Designing a minibinder against the autoproteolytic subunit of DNA polymerase V

A tryptophan on a β-strand was the landmark of this site on the autoproteolytic subunit of bacterial DNA polymerase V, the error-prone translesion polymerase. Nothing here was measured; every structure and every effect on binding was computed.

Target sequence: MYSKNFQRIPILLSDAPLLALLIPNRVCAGFPSPAEDLGAQRIDLTQMLIVHAQATYFLRASGQSMIEAGIFDNDILVVDRAIKPRHNHIVVAVVDGDFTVKRLYQRAGRIKLKAANPTYPDIVPKEGQTIEVWGVVTSSIKQFLV

Starting binder, 78 residues: ESENEKAEKAFNKIYKKAIKKLKKAKSSEEKRKIMKKAYKELKKVYEEGEKKGASDAKAMFEKILTLLPKELGTIHID

Backbone model:
């Protein structure tokens, strides 16, 4: 059972940027790379990942139904509740009280939740069943063991 | 007491109970069941509050829905 670290990450309201170097060139096997490439760009990961700090949540995904969207088991999802959900967004949704992650289909007055894995069914609301969007997934982060 | 006050007390009671259970839960399935039950109870309070004229019930419901998932940590996406 994976623990707690992400449940304890503080939400920063006005904060010091978290800077890191982004190397602009692809790293290839055998490619000589100078230390401290002069073309490297500094990036602020907070600004890349968090647009609405007070509406952004990190939640861990469990399951396989979204693998073709690049969301895998144990990924950390960045979820923004201030973004208005639109057709084709990946969303955290509530279906009869169950939270899930799916691709929103919202066209011509029809709404359903599409899996991104052919072995999993889409969720089409039955009469009386509710689908509510809780937030829009903007990123998926895979952490590897080190 | 007003209908808003009745709704607020009911929301807070359900929220506090759910958070206590979530902190004790040992598995993702246990947490999912606790969240599902809490969501349904909160939604019932919201719907009854709207029928009875609790004008703040929607805002209270939305606020509590923001707080509950913070305790989940993990969403079962299947």
């Amino acid at each position: 059972m994976y623990s707690k670290n992400f449940q304890r990450i503080p939400i920063l309201l006005s904060d010091a940027p978290l800077l890191a170097l982004l190397i602009p060139n692809r790293v290839c096997a055998g490619f000589p790379s100078p230390a401290e490439d002069l073309g490297a760009q500094r990036i602020d990961l907070t600004q890349m990942l968090i647009v609405h700090a007070q509406a952004t949540y990190f939640l861990r995904a469990s399951g396989q139904s979204m693998i073709e969207a690049g969301i895998f088991d144990n990924d950390i999802l960045v979820v923004d509740r201030a973004i208005k959900p639109r057709h084709n967004h990946i969303v955290v949704a509530v279906v009869d009280g169950d939270f899930t992650v799916k691709r929103l289909y919202q066209r011509a007055g029809r709404i359903k939740l599409k899996a991104a894995n052919p072995t999993y069914p889409d969720i089409v609301p039955k009469e009386g069943q509710t689908i509510e969007v809780w937030g829009v997934v903007t990123s998926s982060i895979k952490q590897f063991l080190v | 007491e007003s209908e808003n006050e009745k709704a607020e007390k009911a929301f807070n009671k359900i929220y506090k109970k759910a958070i206590k259970k979530l902190k004790k839960a040992k598995s993702s399935e246990e947490k999912r069941k606790i969240m599902k039950k809490a969501y349904k109870e909160l939604k019932k309070v919201y719907e009854e509050g709207e029928k009875k004229g609790a004008s703040d019930a929607k805002a209270m419901f939305e606020k509590i829905l923001t707080l509950l998932p913070k305790e989940l940590g993990t969403i079962h996406i299947d």

At the outset, the binder's second and third helices covered target Phe99 and that tryptophan, Trp134, while its C-terminal strand paired with target Arg60 and Ser62.

The first mutant put His76Phe and Ile77Ala into that strand. His76 had grazed target Ser62, Phe99 and Thr100, and Ile77 had rested against target Ala61, Gly63, Met66 and Val101. When introduced into this binder, the pair improved predicted binding, and the mutant became the incumbent, the design to build on. Phe76 made backbone hydrogen bonds with target Thr100 and Val101, and Ala77 with target Ser62, Gln64 and Ser65. Better backbone pairing may explain the gain, though neither mutation was tested alone.

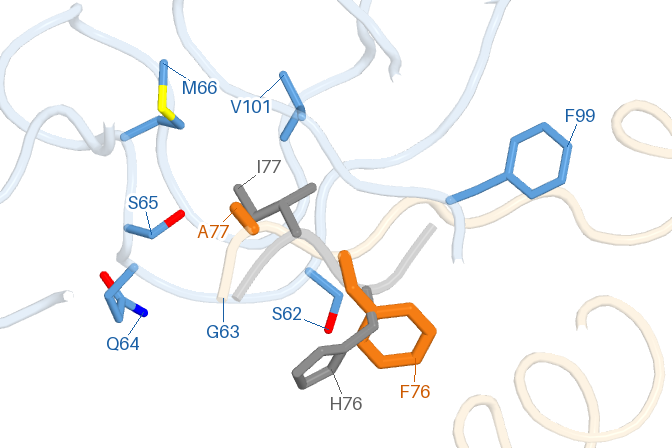
His76Phe and Ile77Ala near target Ser62, Ser65 and Val101, with old side chains gray, new ones orange and target residues blue. Only one of the repeated predictions is pictured each time, with dashes for its possible hydrogen bonds; the text counts only contacts that most of the models share.

Leu67Phe and Phe76Trp changed a third-helix leucine that brushed target Gln7 and the ring lying against target Ser62. Seemingly, this mutant's predicted affinity was the same as the incumbent's, so it was dropped. Phe67 only skimmed target Arg8, and Trp76 kept the backbone bond to target Val101, suggesting that larger rings added little.

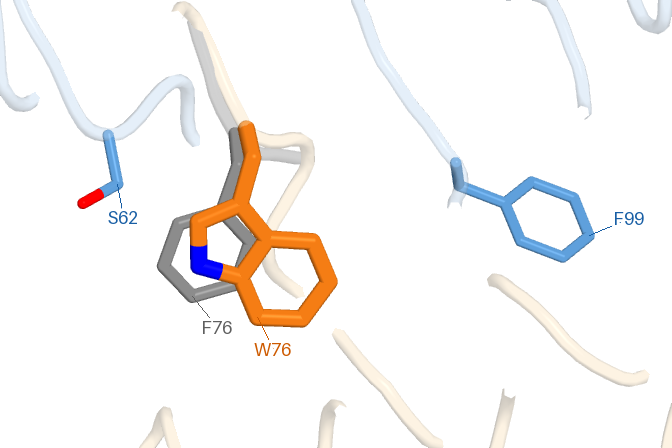
Phe76Trp beside target Ser62 and Phe99.

Lys63Glu came with Gly73Gln. Lys63, in the third helix, had just reached target Tyr2, and the loop residue Gly73 had paired with the backbone of target Arg60. Together they likely disfavored complex formation. The binder could not be placed reliably, leaving no contacts to interpret. Either the charge reversal or the loss of glycine's flexibility could have been responsible.

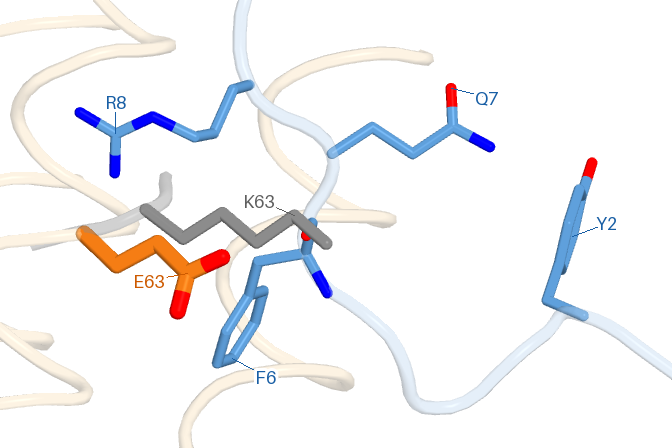
Lys63Glu with target Tyr2, Phe6, Gln7 and Arg8.

Ile64Ala and Lys70Leu altered third-helix residues that leaned on target Phe6 and Tyr57, respectively. Tighter binding was computed for the pair, and both were kept. Ala64 only grazed target Tyr2, whereas Leu70 held target Tyr57 and added Trp134. Leucine plausibly suited this aromatic patch better than a charged lysine, although the alanine may have contributed.

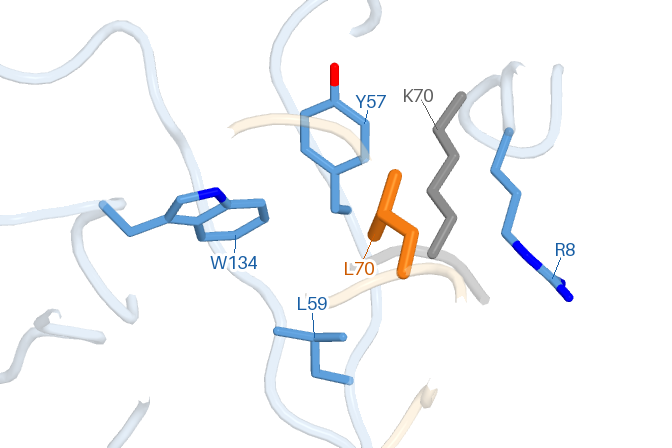
Lys70Leu near target Tyr57, Leu59 and Trp134.

Next came Met60Leu and Asp78Leu. The backbone of Met60, in the third helix, had hydrogen-bonded to target Tyr2, and that of the terminal Asp78 to target Ser65 and Lys102. The model expected binding to fall. Leu60 met target Phe6, and Leu78 kept only the bond to Lys102. A greasy terminus may have been a poor match for that polar corner.

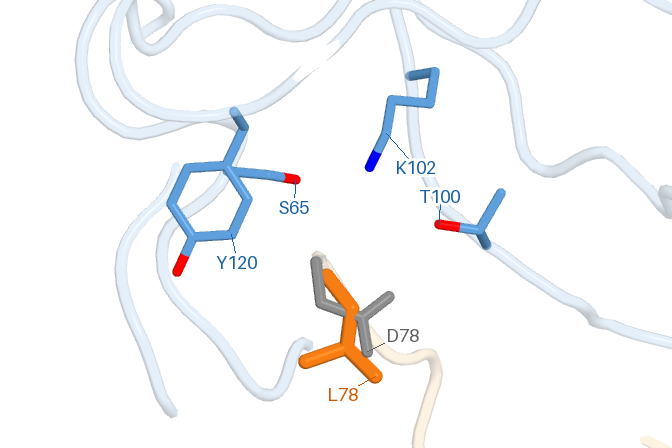
Asp78Leu among target Ser65, Lys102 and Tyr120.

Thr66Val replaced a third-helix threonine hydrogen-bonded to target Arg81, and Ala77Ile restored the original residue next to target Gly63. In this binder they had no appreciable effect on predicted binding, and the incumbent stayed. Val66 lay against target Tyr57 and Arg81 without the hydrogen bond. Ile77 regained its hydrophobic contacts but gave up pairing with target Gln64, so gains and losses perhaps cancelled.

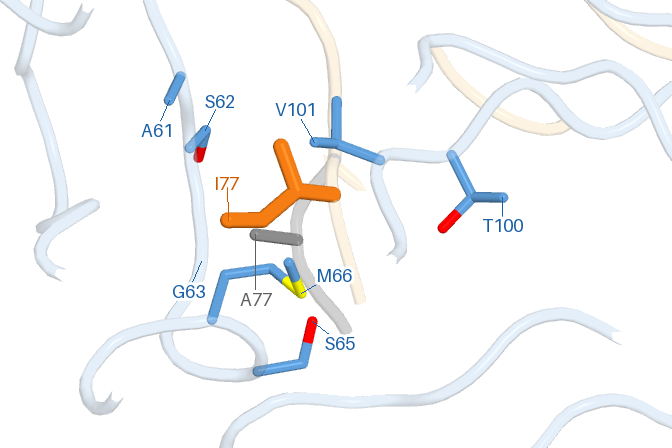
Ala77Ile near target Ala61, Gly63, Met66 and Val101.

Ile19Leu, at a first-helix position with no lasting target contact, accompanied Ile75Thr in the strand, where Ile75 had nestled among target Leu59, Val92, Phe99, Thr100 and Val101. The mutant's modelled affinity appeared lower than the incumbent's. Leu19 scarcely reached target Arg8. Thr75 preserved the strand pairing and hydrogen-bonded to the backbone of target Phe99, but no longer packed against that residue or Thr100. Burying a hydroxyl in a hydrophobic pocket was the probable cost.

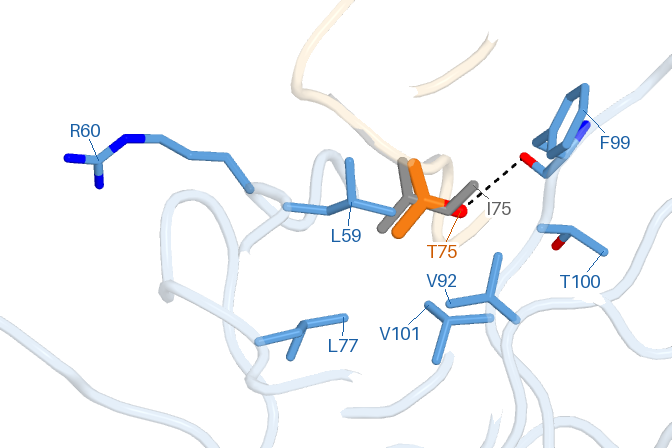
Ile75Thr among target Leu59, Val92, Phe99 and Val101.

Asp78Gln was tried alone, at the terminus bonded to target Ser65 and Lys102. It likely left complex formation unaffected and was not adopted. Gln78 made the same backbone bonds, so the side chain's negative charge seemed dispensable.

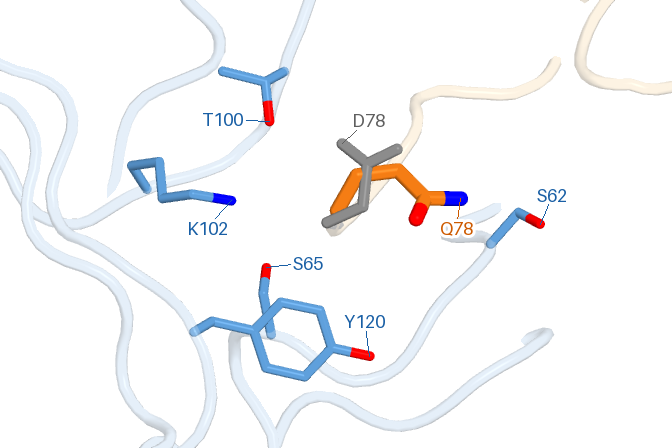
Asp78Gln with target Ser65, Lys102 and Tyr120.

Lys16Val and Lys36His removed a first-helix lysine with no stable partner and a second-helix lysine lying on target Asp96 and Gly97. The computation gave weaker binding. Val16 brushed target Asn5, His36 hydrogen-bonded to target Asp98 and the Asp96 backbone, and binder Arg32 lost its salt bridge to Asp98. Less positive charge facing this acidic turn may have hurt.

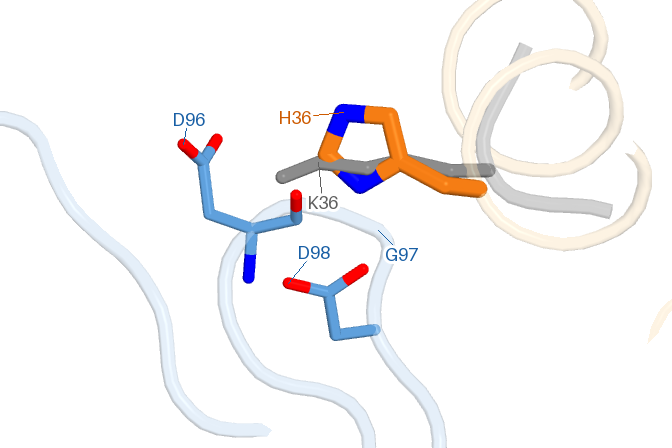
Lys36His facing target Asp96, Gly97 and Asp98.

Lys63Arg and Ile75Val changed the lysine that skimmed target Tyr2 and Gln7 and the isoleucine in the target's Leu59 and Val92 pocket. The model expected binding to hold, and neither was retained. Arg63 found no steady partner, while Val75 kept the strand pairing and most of the packing. A smaller hydrophobic side chain apparently sufficed there.

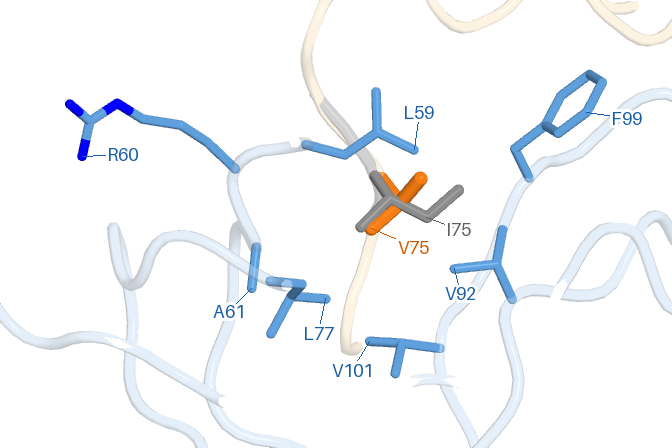
Ile75Val among target Leu59, Val92, Phe99 and Val101.

Arg32Asn was paired with Leu70Val. Arg32, in the second helix, had formed a salt bridge with target Asp98, and Leu70 had touched target Tyr57 and Trp134. Introduced together, they severely impaired predicted binding. Asn32 made no lasting contact, while Val70 still reached both rings. The lost charge or the shorter side chain might have mattered, but binder Lys36 took over the bridge to Asp98, and the contacts did not explain so large a drop.

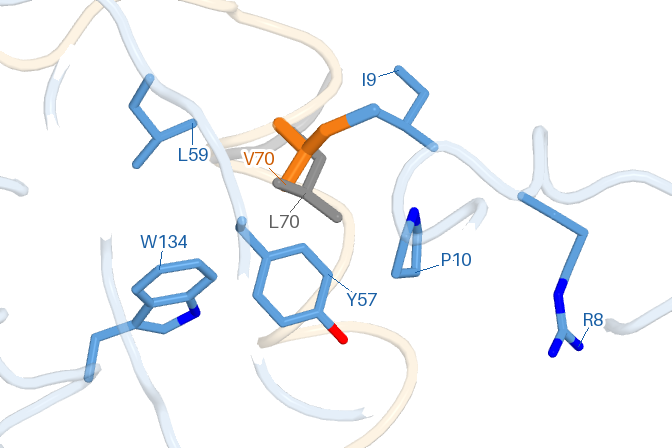
Leu70Val near target Tyr57, Leu59 and Trp134.

Ser28Leu changed a second-helix serine that had no steady contact with the target. Predicted affinity seemed higher than the incumbent's, and the mutation was carried forward. Leu28 merely grazed target Ser62, so although the gain belonged to this mutation, the contacts offered no clear reason for it.

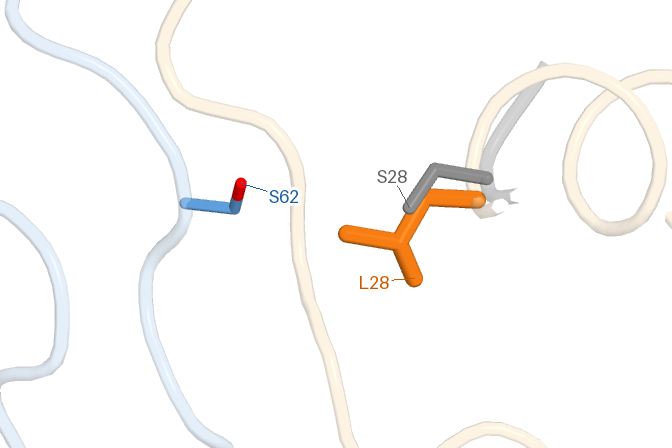
Ser28Leu and target Ser62.

Lys63Leu, at a position by then without a regular target partner, was combined with Ala77Ile, where the alanine had paired with target Ser62, Gln64 and Ser65. The combination likely disfavored formation of the complex. Leu63 settled on target Phe6, and Ile77 again traded backbone pairing for packing, while binder Ile75 lost target Val92. Since Ala77Ile had been tolerated alongside Thr66Val, I would tentatively suspect the lost positive charge at binder position 63.

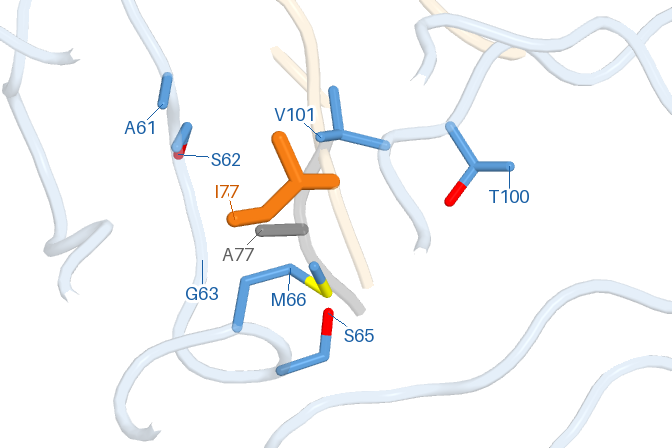
Ala77Ile beside target Ser62, Ser65, Met66 and Val101.

Asn12Gln lengthened a first-helix side chain that lightly touched target Phe6. Computed binding was essentially unaltered, and the incumbent stood. Gln12 had no persistent contact, suggesting that the original touch counted for little.

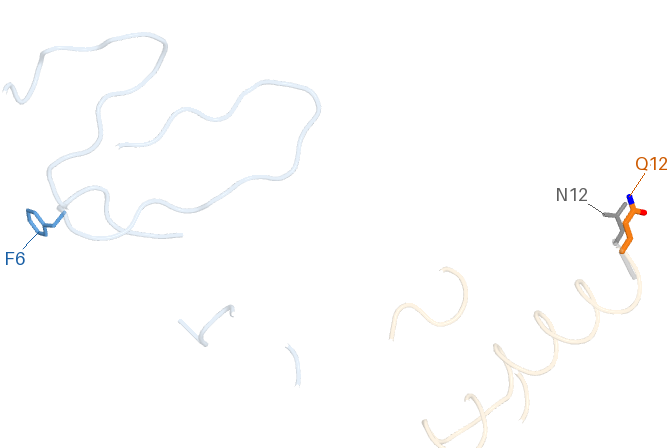
Asn12Gln and target Phe6.

Leu65Phe and Asp78Gly changed a third-helix leucine seated on target Phe99 and Trp134 and the terminus bonded to target Ser65 and Lys102. The model expected binding to stay level, so neither was kept. Phe65 additionally reached target Val94 and Gly78 paired with target Gln64 and Ser65, but binder Phe76 lost its backbone bond to target Val101. Extra helix packing may have offset poorer strand pairing.

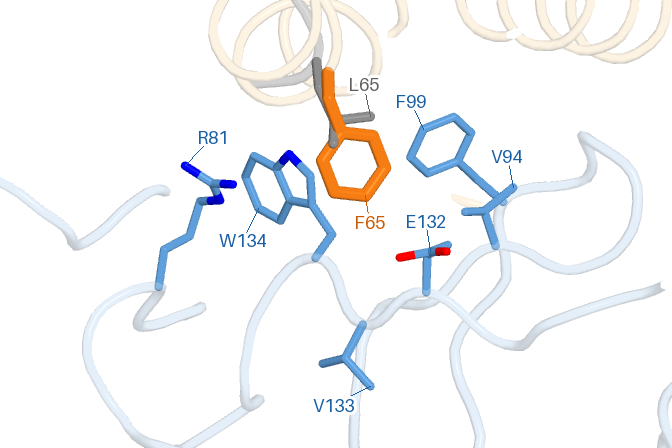
Leu65Phe among target Val94, Phe99 and Trp134.

Met35Leu came with Pro69Leu. Met35, in the second helix, by then only brushed target Gly97, while Pro69, in the third, sat on target Phe99 and Trp134. When introduced into the incumbent, the pair greatly improved predicted binding, and both were kept. Leu35 lay against target Phe99, and Leu69 added target Leu59 to the proline's contacts. Fuller coverage of this hydrophobic surface was a likely reason, perhaps helped by removing a proline from a helix, though the two mutations were not separated. The salt bridge to target Asp98 passed from binder Arg32 to Lys36.

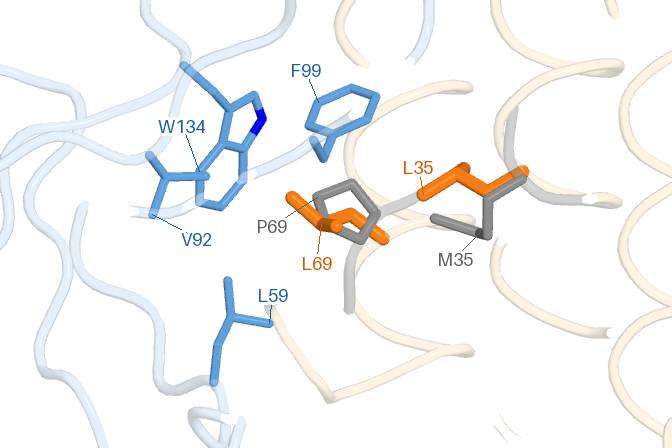
Met35Leu and Pro69Leu near target Leu59, Val92, Phe99 and Trp134.

That mutant was the best overall, carrying Ser28Leu, Met35Leu, Ile64Ala, Pro69Leu, Lys70Leu, His76Phe and Ile77Ala. It was predicted to bind far better than the starting design, with a confidently modelled interface.

Final binder: ESENEKAEKAFNKIYKKAIKKLKKAKSLEEKRKILKKAYKELKKVYEEGEKKGASDAKAMFEKALTLLLLELGTIFAD

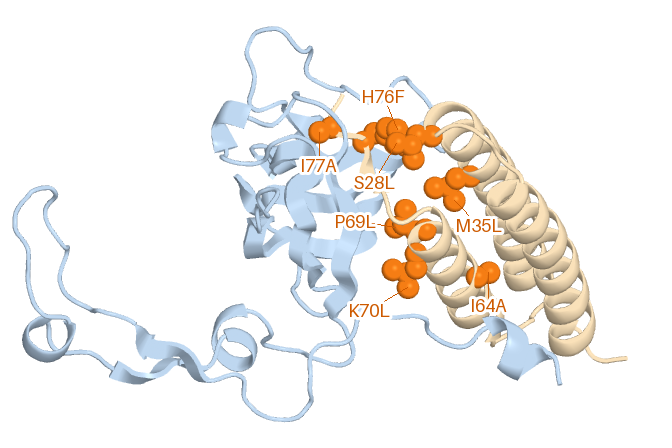
The final complex, with the target pale blue, the binder pale orange and side chains that differ from the start as orange spheres.

The predictions favored hydrophobic coverage of target Tyr57, Leu59, Phe99 and Trp134, supplied by binder leucines at 35, 65, 69 and 70, with binder Tyr39 alongside, hydrogen-bonded to target Glu132. They also favored backbone pairing from binder Gly73 through Ala77, with isoleucine or valine in the pocket at 75 and a large aromatic residue at 76. Binder Lys36 and Lys40 complemented target Asp98 and Asp96, and leucine at binder position 28 helped for reasons that remained unclear.

The warnings were less certain, because each came from a double mutant. On the binder, the predictions argued against a polar residue at 75, leucine at the terminus, replacing Gly73, shortening Leu70, and giving up the positive charge at 32, 36 or 63.